# Side-chain swaps in a minibinder against UL16-binding protein 1-like

The target is a UL16-binding protein 1-like protein from muroid rodents. Its binding site is mostly helical, with polar, often acidic residues beside a hydrophobic patch that includes the end of the chain.

Target sequence: MAKAAATWGNLSLIQRLFLLLNCLECLLPTDAASLCYSFTVGKSESGPWRYNVQGQLNKETFLSYDSNNNCHAYGVLGNKLNATKICEKQVDTLKDGVDLFKQQVVKMKEENKTIRDPLILQAMMCCWHGVDGKFNGSWDFDLNGHKMFHVDSITGQWTEVNPGWMKEMWEKNMDVAAFLKMTSNGDCRSWLEEIKSHWEEKLESTASPTVAPDVEKEPSSMAIKPNISALLMILPYSILLWF

Starting minibinder, 94 residues: MLEKLLEKLEEFAKFIEEEAKKGKVSKSFEEFALMLMEAAKDEGVSPKFVKKFAKRLVRYIMERDGLEENEYLKEVEKFLDSEELEKEIEKYEK

A model of the two together, with the target as the first chain:
């Protein structure tokens, strides 16, 4: 839906403030609104399972979790966000995803003997807020570099990108369906909210040029709490999105 | 698909939030958690997976609302990690 549109040069003060409020939403969420996790799970015929999960904010990798159960921070962004600590909180969920995807790869190989070793499955989860502020989530799956299918986590719709990848086997597995929906709409949303709280410390070209005031570190730990009314409004909304 | 399980998860979340406000600890969450595991089984979802999700949901509620020290929610989280629940889940696994 389009808001009242006007040109900048001939606007009243109120119209300019209205446009600035809309621009503030665009500035705040645009570059940091897309959080993605890329799961890579593979096995050679005689070797152990290998896996890697990479977390990306606006397509920039800032953390990873690997087969050795190690969390790594990447780049200036990973350092700024304290990504090792973020990753450590996420490991249980990321490992569940890895284990589930291992099971699916095994089932695919059992059902279709023409699938060649080595098998490398890639699953990418993304969550973001659109320009209308609405939350979205999706999954994309690849096997050996070939696109398989796309899943819209909001609608639950599976779309075959290329035929022959056994979409129905995946779609009818209730553990898979539950994991994809709950993780994208619950966990990823929660993680995006948490990352947004650290947003002001990030140095980026599109963000407000706020010089390090002590904003993210509360001037008084008890003096800057959200009021209870704001918490109550957030609480019901967030829980509903988890379902 | 998943509708019964998701409805039960929502009911569970609402129930523990209301009980946490009372400031008293009861064990009523135990029966609700078992009903949640039964709903998972009925929908074909592994109860162990749903248990882990419920635990993350409880932790999320605690952290979002600053309730990490709430005794009721701590007991819910402890029960979701307990061997007692694990044994009950194994009865659902054939």
């Amino acid at each position: 839906m389009a808001k009242a549109a006007a040109t900048w040069g001939n606007l009243s003060l109120i119209q300019r403030l209205f446009l600035l409020l809309n621009c503030l939403e665009c500035l705040l969420p645009t570059d940091a609104a897309s959080l993605c996790y890329s799961f890579t799970v593979g096995k050679s015929e005689s070797g152990p399972w290998r896996y890697n999960v990479q977390g990306q904010l606006n397509k920039e990798t800032f953390l990873s979790y690997d087969s050795n159960n190690n969390c790594h921070a990447y780049g200036v962004l990973g350092n700024k966000l304290n990504a090792t600590k973020i990753c450590e909180k996420q490991v249980d969920t990321l490992k569940d995803g890895v284990d589930l995807f291992k099971q699916q790869v095994v089932k695919m190989k059992e059902e279709n003997k023409t699938i060649r070793d080595p098998l490398i499955l890639q699953a990418m989860m993304c969550c973001w807020h659109g320009v209308d502020g609405k939350f979205n989530g999706s999954w994309d799956f690849d096997l050996n570099g070939h696109k398989m299918f796309h899943v819209d986590s909001i609608t639950g719709q599976w779309t075959e990108v290329n035929p022959g990848w056994m979409k129905e086997m995946w779609e009818k597995n209730m553990d898979v369906a539950a994991f994809l929906k709950m993780t994208s709409n619950g966990d990823c949303r929660s993680w995006l909210e948490e990352i947004k709280s650290h947003w002001e410390e990030k140095l980026e070209s599109t963000a407000s040029p706020t010089v390090a005031p002590d904003v993210e570190k509360e001037p008084s730990s008890m003096a800057i709490k959200p009021n209870i009314s704001a918490l109550l409004m957030i609480l019901p909304y967030s829980i509903l999105l988890w379902f | 698909m998943l509708e019964k399980l998701l409805e039960k998860l929502e009911e569970f979340a609402k129930f523990i939030e209301e009980e946490a406000k009372k400031g008293k600890v009861s064990k009523s969450f135990e029966e609700f958690a078992l009903m949640l595991m039964e709903a998972a089984k009925d929908e074909g979802v592994s109860p162990k997976f749903v248990k882990k999700f419920a635990k993350r949901l409880v932790r999320y509620i605690m952290e979002r609302d600053g309730l990490e020290e709430n005794e009721y929610l701590k007991e819910v989280e402890k029960f979701l990690d307990s061997e007692e629940l694990e044994k009950e889940i194994e009865k659902y696994e054939k």

The binder meets the site with helix 1, helix 3 and nearby loops. Helix 1 lies against the target's Lys181, Met182, Ile239, Leu240 and Phe243, while helix 3 spans from the target's Thr93 and Asp96 to Glu193 and Trp242.

All structures and outcomes here are computed, and none has been tested in the laboratory. Each round makes one swap in the incumbent, the best design so far.

## Round 1: R64Q

With R64Q, predicted affinity falls sharply. The binder's Arg64, on helix 3, only grazes the target's Ser238 and Ile239, yet the glutamine variant has no reliable placement. Such light contacts do not explain so large a loss.

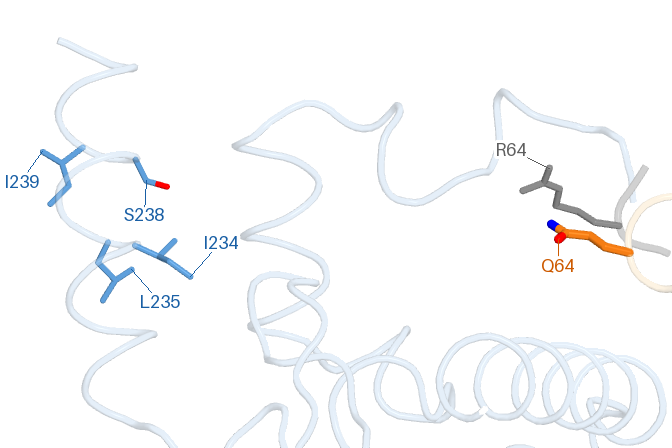
R64Q near the target's Ser238 and Ile239, with the old side chain gray, the new one orange and target residues blue. These views use one predicted model apiece and draw its polar contacts as dashes; only those that persist from model to model count as bonds in the text.

## Round 2: M1G

M1G comes out behind in the prediction. The binder's Met1 brushes the target's Met174, whereas glycine makes no lasting contact. The binder shifts, gaining contacts with the target's Lys181 and Gly186 but pulling its own Leu6, Leu9 and Glu10 off the target's Phe243. The terminal side chain may help position helix 1.

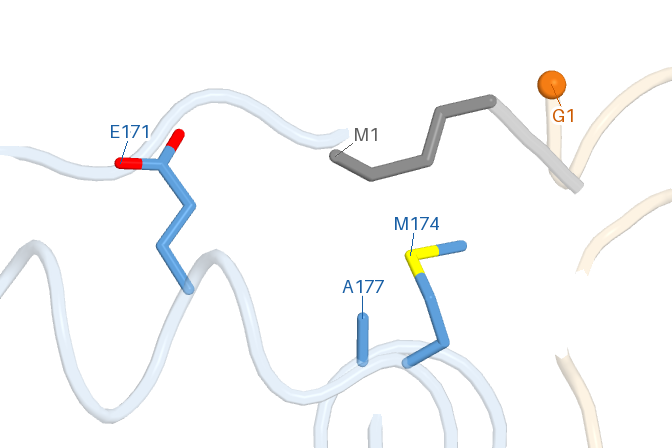
M1G with the target's Glu171, Met174 and Ala177.

## Round 3: K52M

K52M is predicted to be deleterious. On helix 3, the binder's Lys52 forms a salt bridge with the target's Asp96. Methionine still lies against Asp96 and also reaches the target's Phe179, but it cannot pair with a charge. The binder moves, losing some packing on the target's Trp242 and Phe243. The salt bridge seems worth more than the added hydrophobic contact.

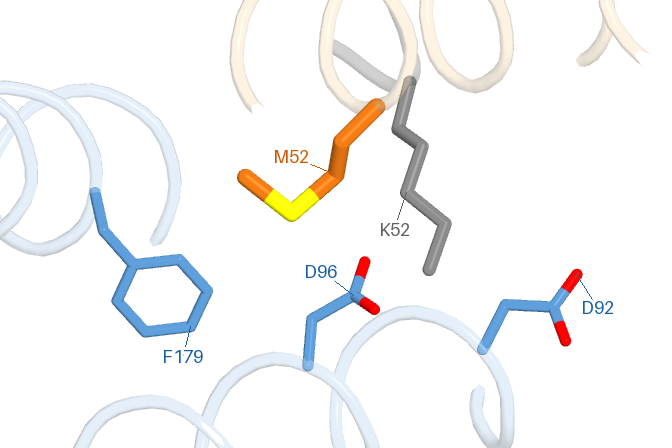
K52M with the target's Asp92, Asp96 and Phe179.

## Round 4: I61L

Predicted affinity falls steeply with I61L. The binder's Ile61, on helix 3, rests against the target's Ile239, and with leucine no dependable complex emerges. These side chains are equal in size but branch differently, so shape may matter here, either at the interface or within the binder.

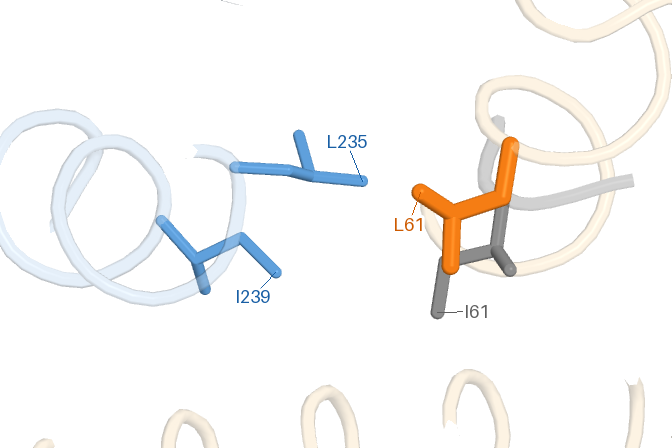
I61L with the target's Leu235 and Ile239.

## Round 5: E10R

E10R comes out ahead in the prediction and becomes the incumbent. On binder helix 1, both glutamate and arginine lie against the target's Leu240 and Phe243, so the contacts alone do not explain the gain. Arginine's longer chain and flat, positive tip may suit an aromatic neighbor better than a carboxylate does.

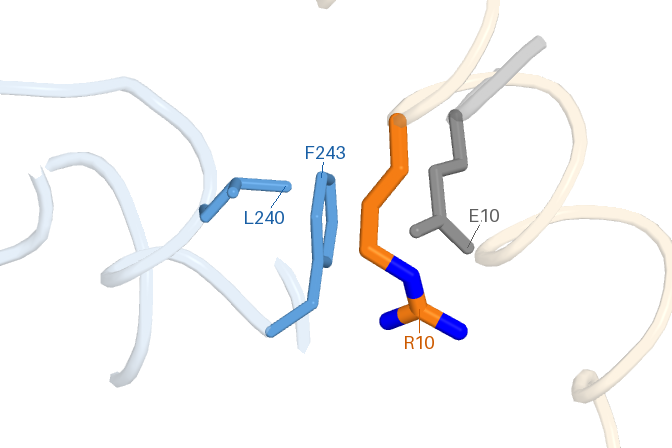
E10R with the target's Leu240 and Phe243.

## Round 6: R56Y

R56Y is predicted to be strongly deleterious. From helix 3, the binder's Arg56 hydrogen-bonds to the target's Thr93 and forms a salt bridge with Asp187. The tyrosine variant finds no convincing position. Tyrosine can donate a hydrogen bond, but its rigid, neutral ring is probably a poor substitute for a flexible cation on this acidic surface.

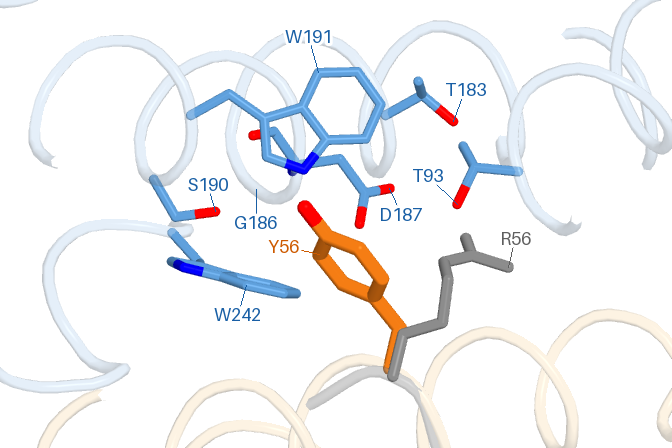
R56Y laid onto the earlier design's pose, with the target's Thr93, Asp187, Ser190 and Trp242.

## Round 7: E63D

E63D is predicted to be neutral, and the incumbent stays. The binder's Glu63, on helix 3, has no persistent partner. Aspartate gains a salt bridge to the target's Lys89 but sits near the like charge of its Glu194. Elsewhere, the binder's Leu6 and Leu9 gain packing on the target's Met182, while the binder's Tyr60 loses its hydrogen bond to the target's Glu193. These effects plausibly cancel.

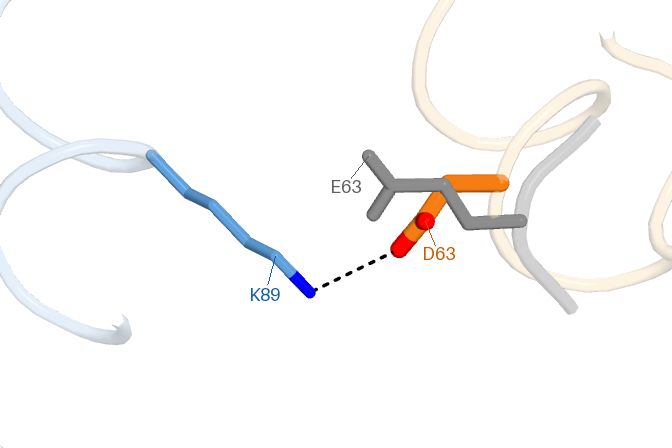
E63D with the target's Lys89.

## Round 8: R56A

With R56A, the binder comes out far behind in the prediction and cannot be placed reliably. Alanine's methyl group can replace neither the hydrogen bond to the target's Thr93 nor the salt bridge to Asp187. Since a small residue fares poorly too, crowding alone is unlikely to explain the tyrosine result.

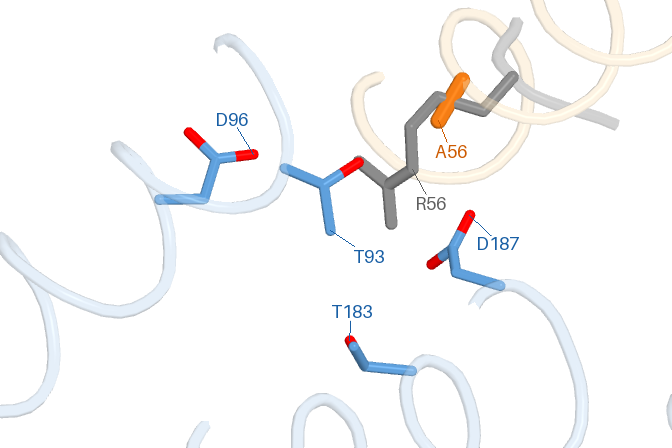
R56A laid onto the earlier design's pose, with the target's Thr93, Asp96 and Asp187.

## Round 9: F53V

F53V brings a large fall in predicted affinity. The binder's Phe53 projects from helix 3 onto the target's Met182, Trp242 and Phe243. With valine, the complex has no well-defined arrangement. Valine is hydrophobic but probably too short to span this patch, and its branching is also less favorable in a helix.

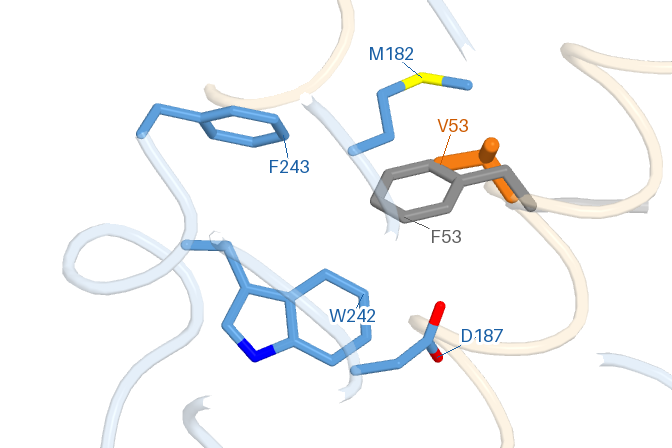
F53V laid onto the earlier design's pose, with the target's Met182, Trp242 and Phe243.

## Round 10: F53L

F53L comes out behind in the prediction, though less severely than valine. Leucine keeps the target's Met182 but loses Trp242 and Phe243. The binder's Arg56 gains a hydrogen bond to the target's Thr183, while its Val45 and Tyr60 lose their links to the target's Ala178 and Glu193, respectively. Leucine appears to fill only part of the space the ring covers.

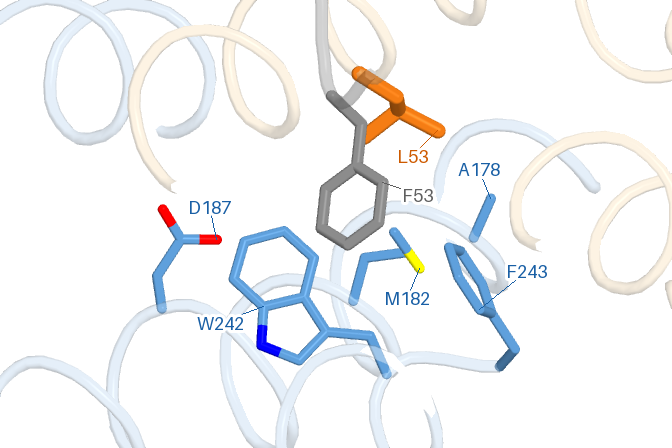
F53L with the target's Met182, Trp242 and Phe243.

## Round 11: R56H

Predicted affinity falls heavily with R56H, and the binder's placement becomes uncertain. Histidine is shorter than arginine and mostly uncharged at neutral pH. It is therefore unlikely to reproduce the hydrogen bond to the target's Thr93 together with the salt bridge to Asp187.

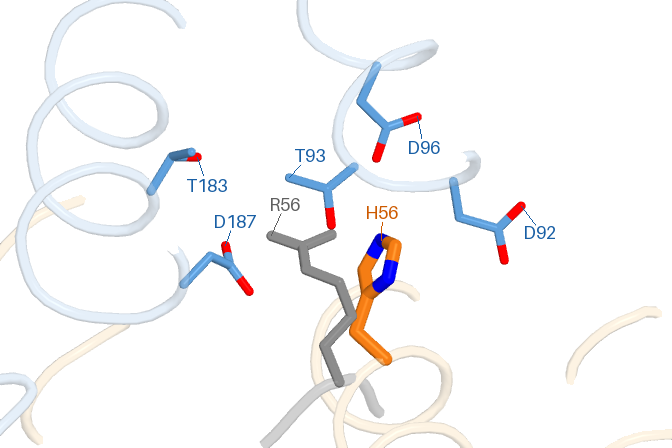
R56H laid onto the earlier design's pose, with the target's Thr93, Asp96 and Asp187.

## Round 12: F49L

F49L is predicted to be beneficial and joins E10R in the incumbent. The binder's Phe49, on helix 3, packs against the target's Asp175. Leucine keeps that contact and adds the target's Phe179 and Met182. The smaller, more flexible side chain apparently settles into a hydrophobic recess that the flat ring fits less well.

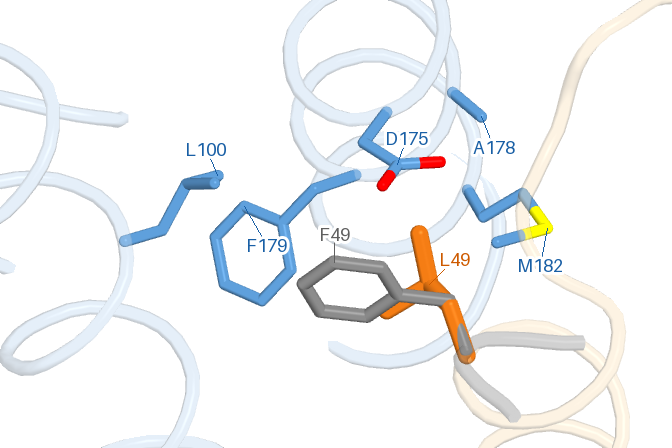
F49L with the target's Asp175, Phe179 and Met182.

## Round 13: L2E

L2E comes out far behind in the prediction. In the binder's opening loop, Leu2 covers the target's Met174, Ala177, Ala178 and Lys181, while the glutamate variant yields no trustworthy complex. Although a lysine is nearby, this surface is largely nonpolar, and burying a carboxylate against it is probably costly.

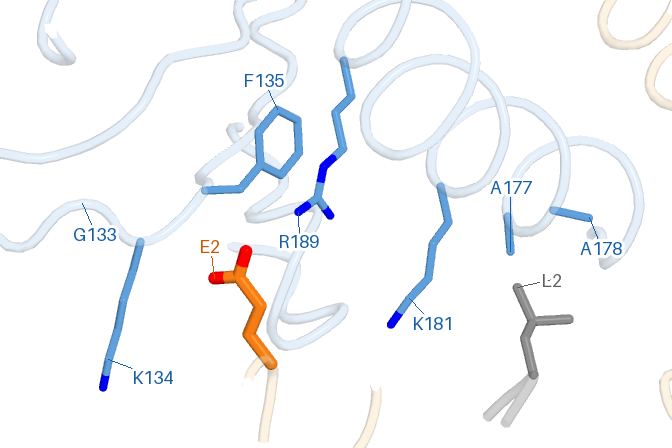
L2E laid onto the earlier design's pose, with the target's Ala177, Ala178 and Lys181.

## Round 14: R56Q

R56Q is predicted to be highly deleterious, again leaving the binder without a settled position. In the current incumbent, Arg56 packs against and hydrogen-bonds to the target's Thr93 and forms salt bridges with Asp96 and Asp187. Glutamine offers hydrogen bonds but has less reach and no charge. Taken with tyrosine, alanine and histidine, this suggests a need for a long, positive side chain.

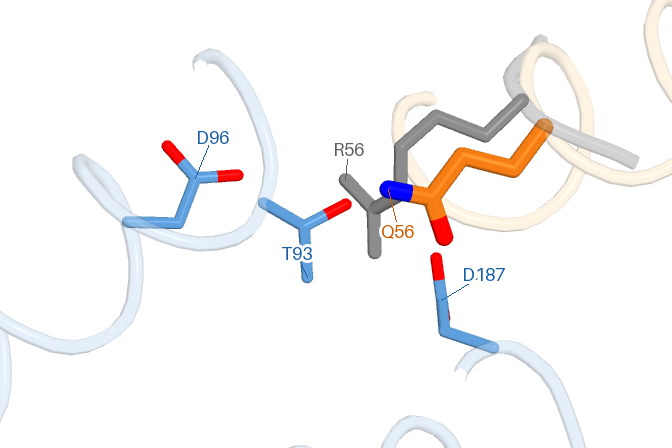
R56Q laid onto the earlier design's pose, with the target's Thr93, Asp96 and Asp187.

## Round 15: F53N

With F53N, predicted affinity falls a long way. The binder's Phe53 rests on the target's Met182 in this incumbent, and asparagine touches both Met182 and Trp242. The extra contact does not account for the outcome. A small polar amide probably covers this hydrophobic patch poorly, consistent with the losses from shrinking the ring to valine or leucine.

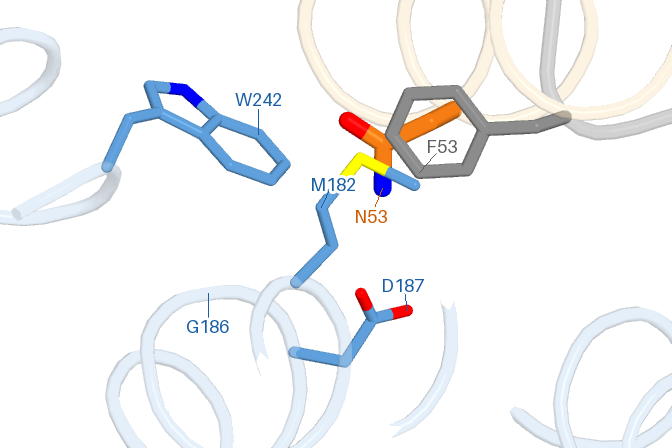
F53N with the target's Met182, Gly186, Asp187 and Trp242.

## Round 16: L6F

Predicted affinity rises with L6F, which is carried forward. On helix 1 of the incumbent, Leu6 packs against the target's Lys181, whereas phenylalanine also reaches the target's Met182 and Phe243. The broader ring seems to bridge these neighbors well enough to outweigh a lost salt bridge between the binder's Arg56 and the target's Asp96.

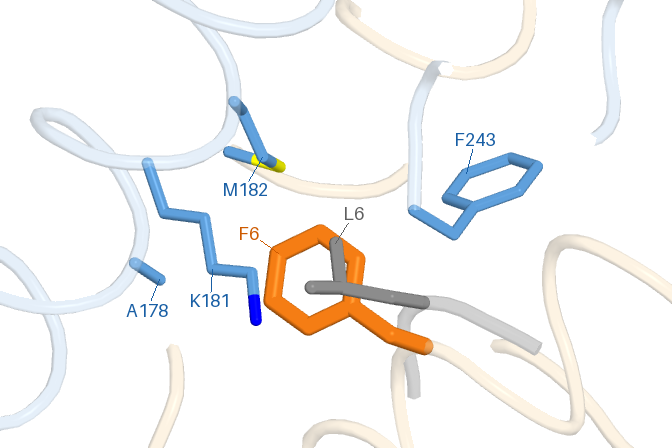
L6F with the target's Lys181, Met182 and Phe243.

## Round 17: R10L

R10L comes out behind in the prediction, so arginine stays. The binder's Arg10 lies along the target's Leu240 and Phe243, but leucine holds neither steadily. The binder's Ala13 and Phe53 also lose touch with the target's Ile239 and Phe243, respectively. Since glutamate also made the contacts that leucine misses, an extended side chain may matter more here than hydrophobicity.

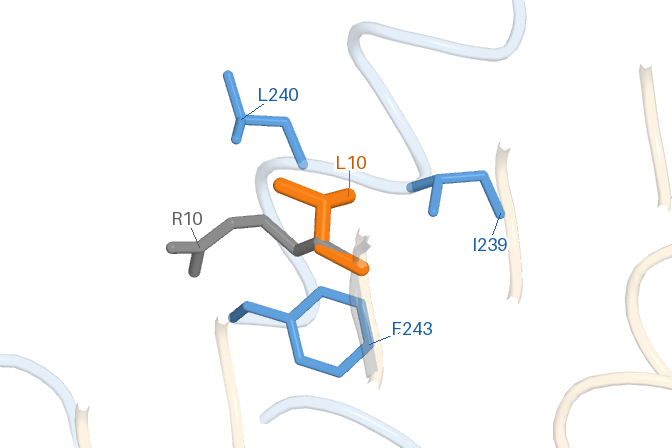
R10L with the old binder laid onto the new pose, showing the target's Ile239, Leu240 and Phe243.

## L6F+E10R+F49L

The best design overall carries L6F+E10R+F49L. It comes out far ahead of the starting binder in the prediction, and its interface is modelled with confidence.

Final sequence: MLEKLFEKLREFAKFIEEEAKKGKVSKSFEEFALMLMEAAKDEGVSPKLVKKFAKRLVRYIMERDGLEENEYLKEVEKFLDSEELEKEIEKYEK

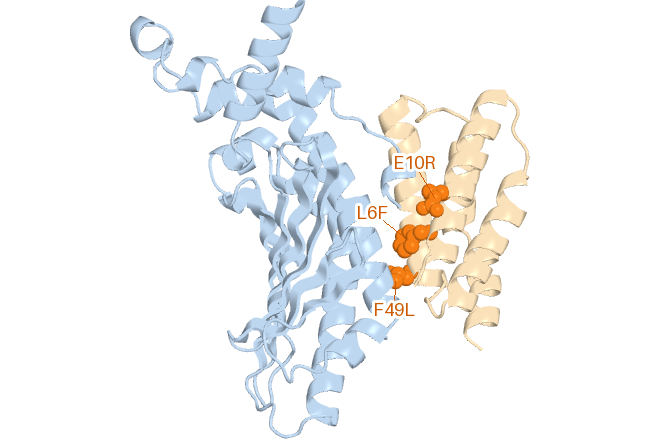
The whole final complex, with the target pale blue, the binder pale orange and the side chains that differ from the start as orange spheres.

## What this target wants from a binder

On the acidic side of the site, the predictions favor long, positive side chains. The binder's Arg56 engages the target's Thr93 and Asp187 and tolerates none of the replacements tried, while the binder's Lys52 pairs with the target's Asp96.

Around the target's Met182, they favor hydrophobic groups matched to the space: phenylalanine at binder positions 6 and 53, reaching toward the target's Phe243, and leucine at binder position 49, beside the target's Phe179. At the edges, they favor binder Leu2 on the target's Met174, Ala177 and Ala178, binder Ile61 on the target's Ile239, and binder Arg10 along the target's Leu240 and Phe243.

The changes to avoid in the binder, on these predictions, are removing the charge at 52 or 56, shrinking the ring at 53, placing an acid at 2, and using leucine at 10 or 61. The binder's Met1 and Arg64 are also worth keeping, however light their contacts appear.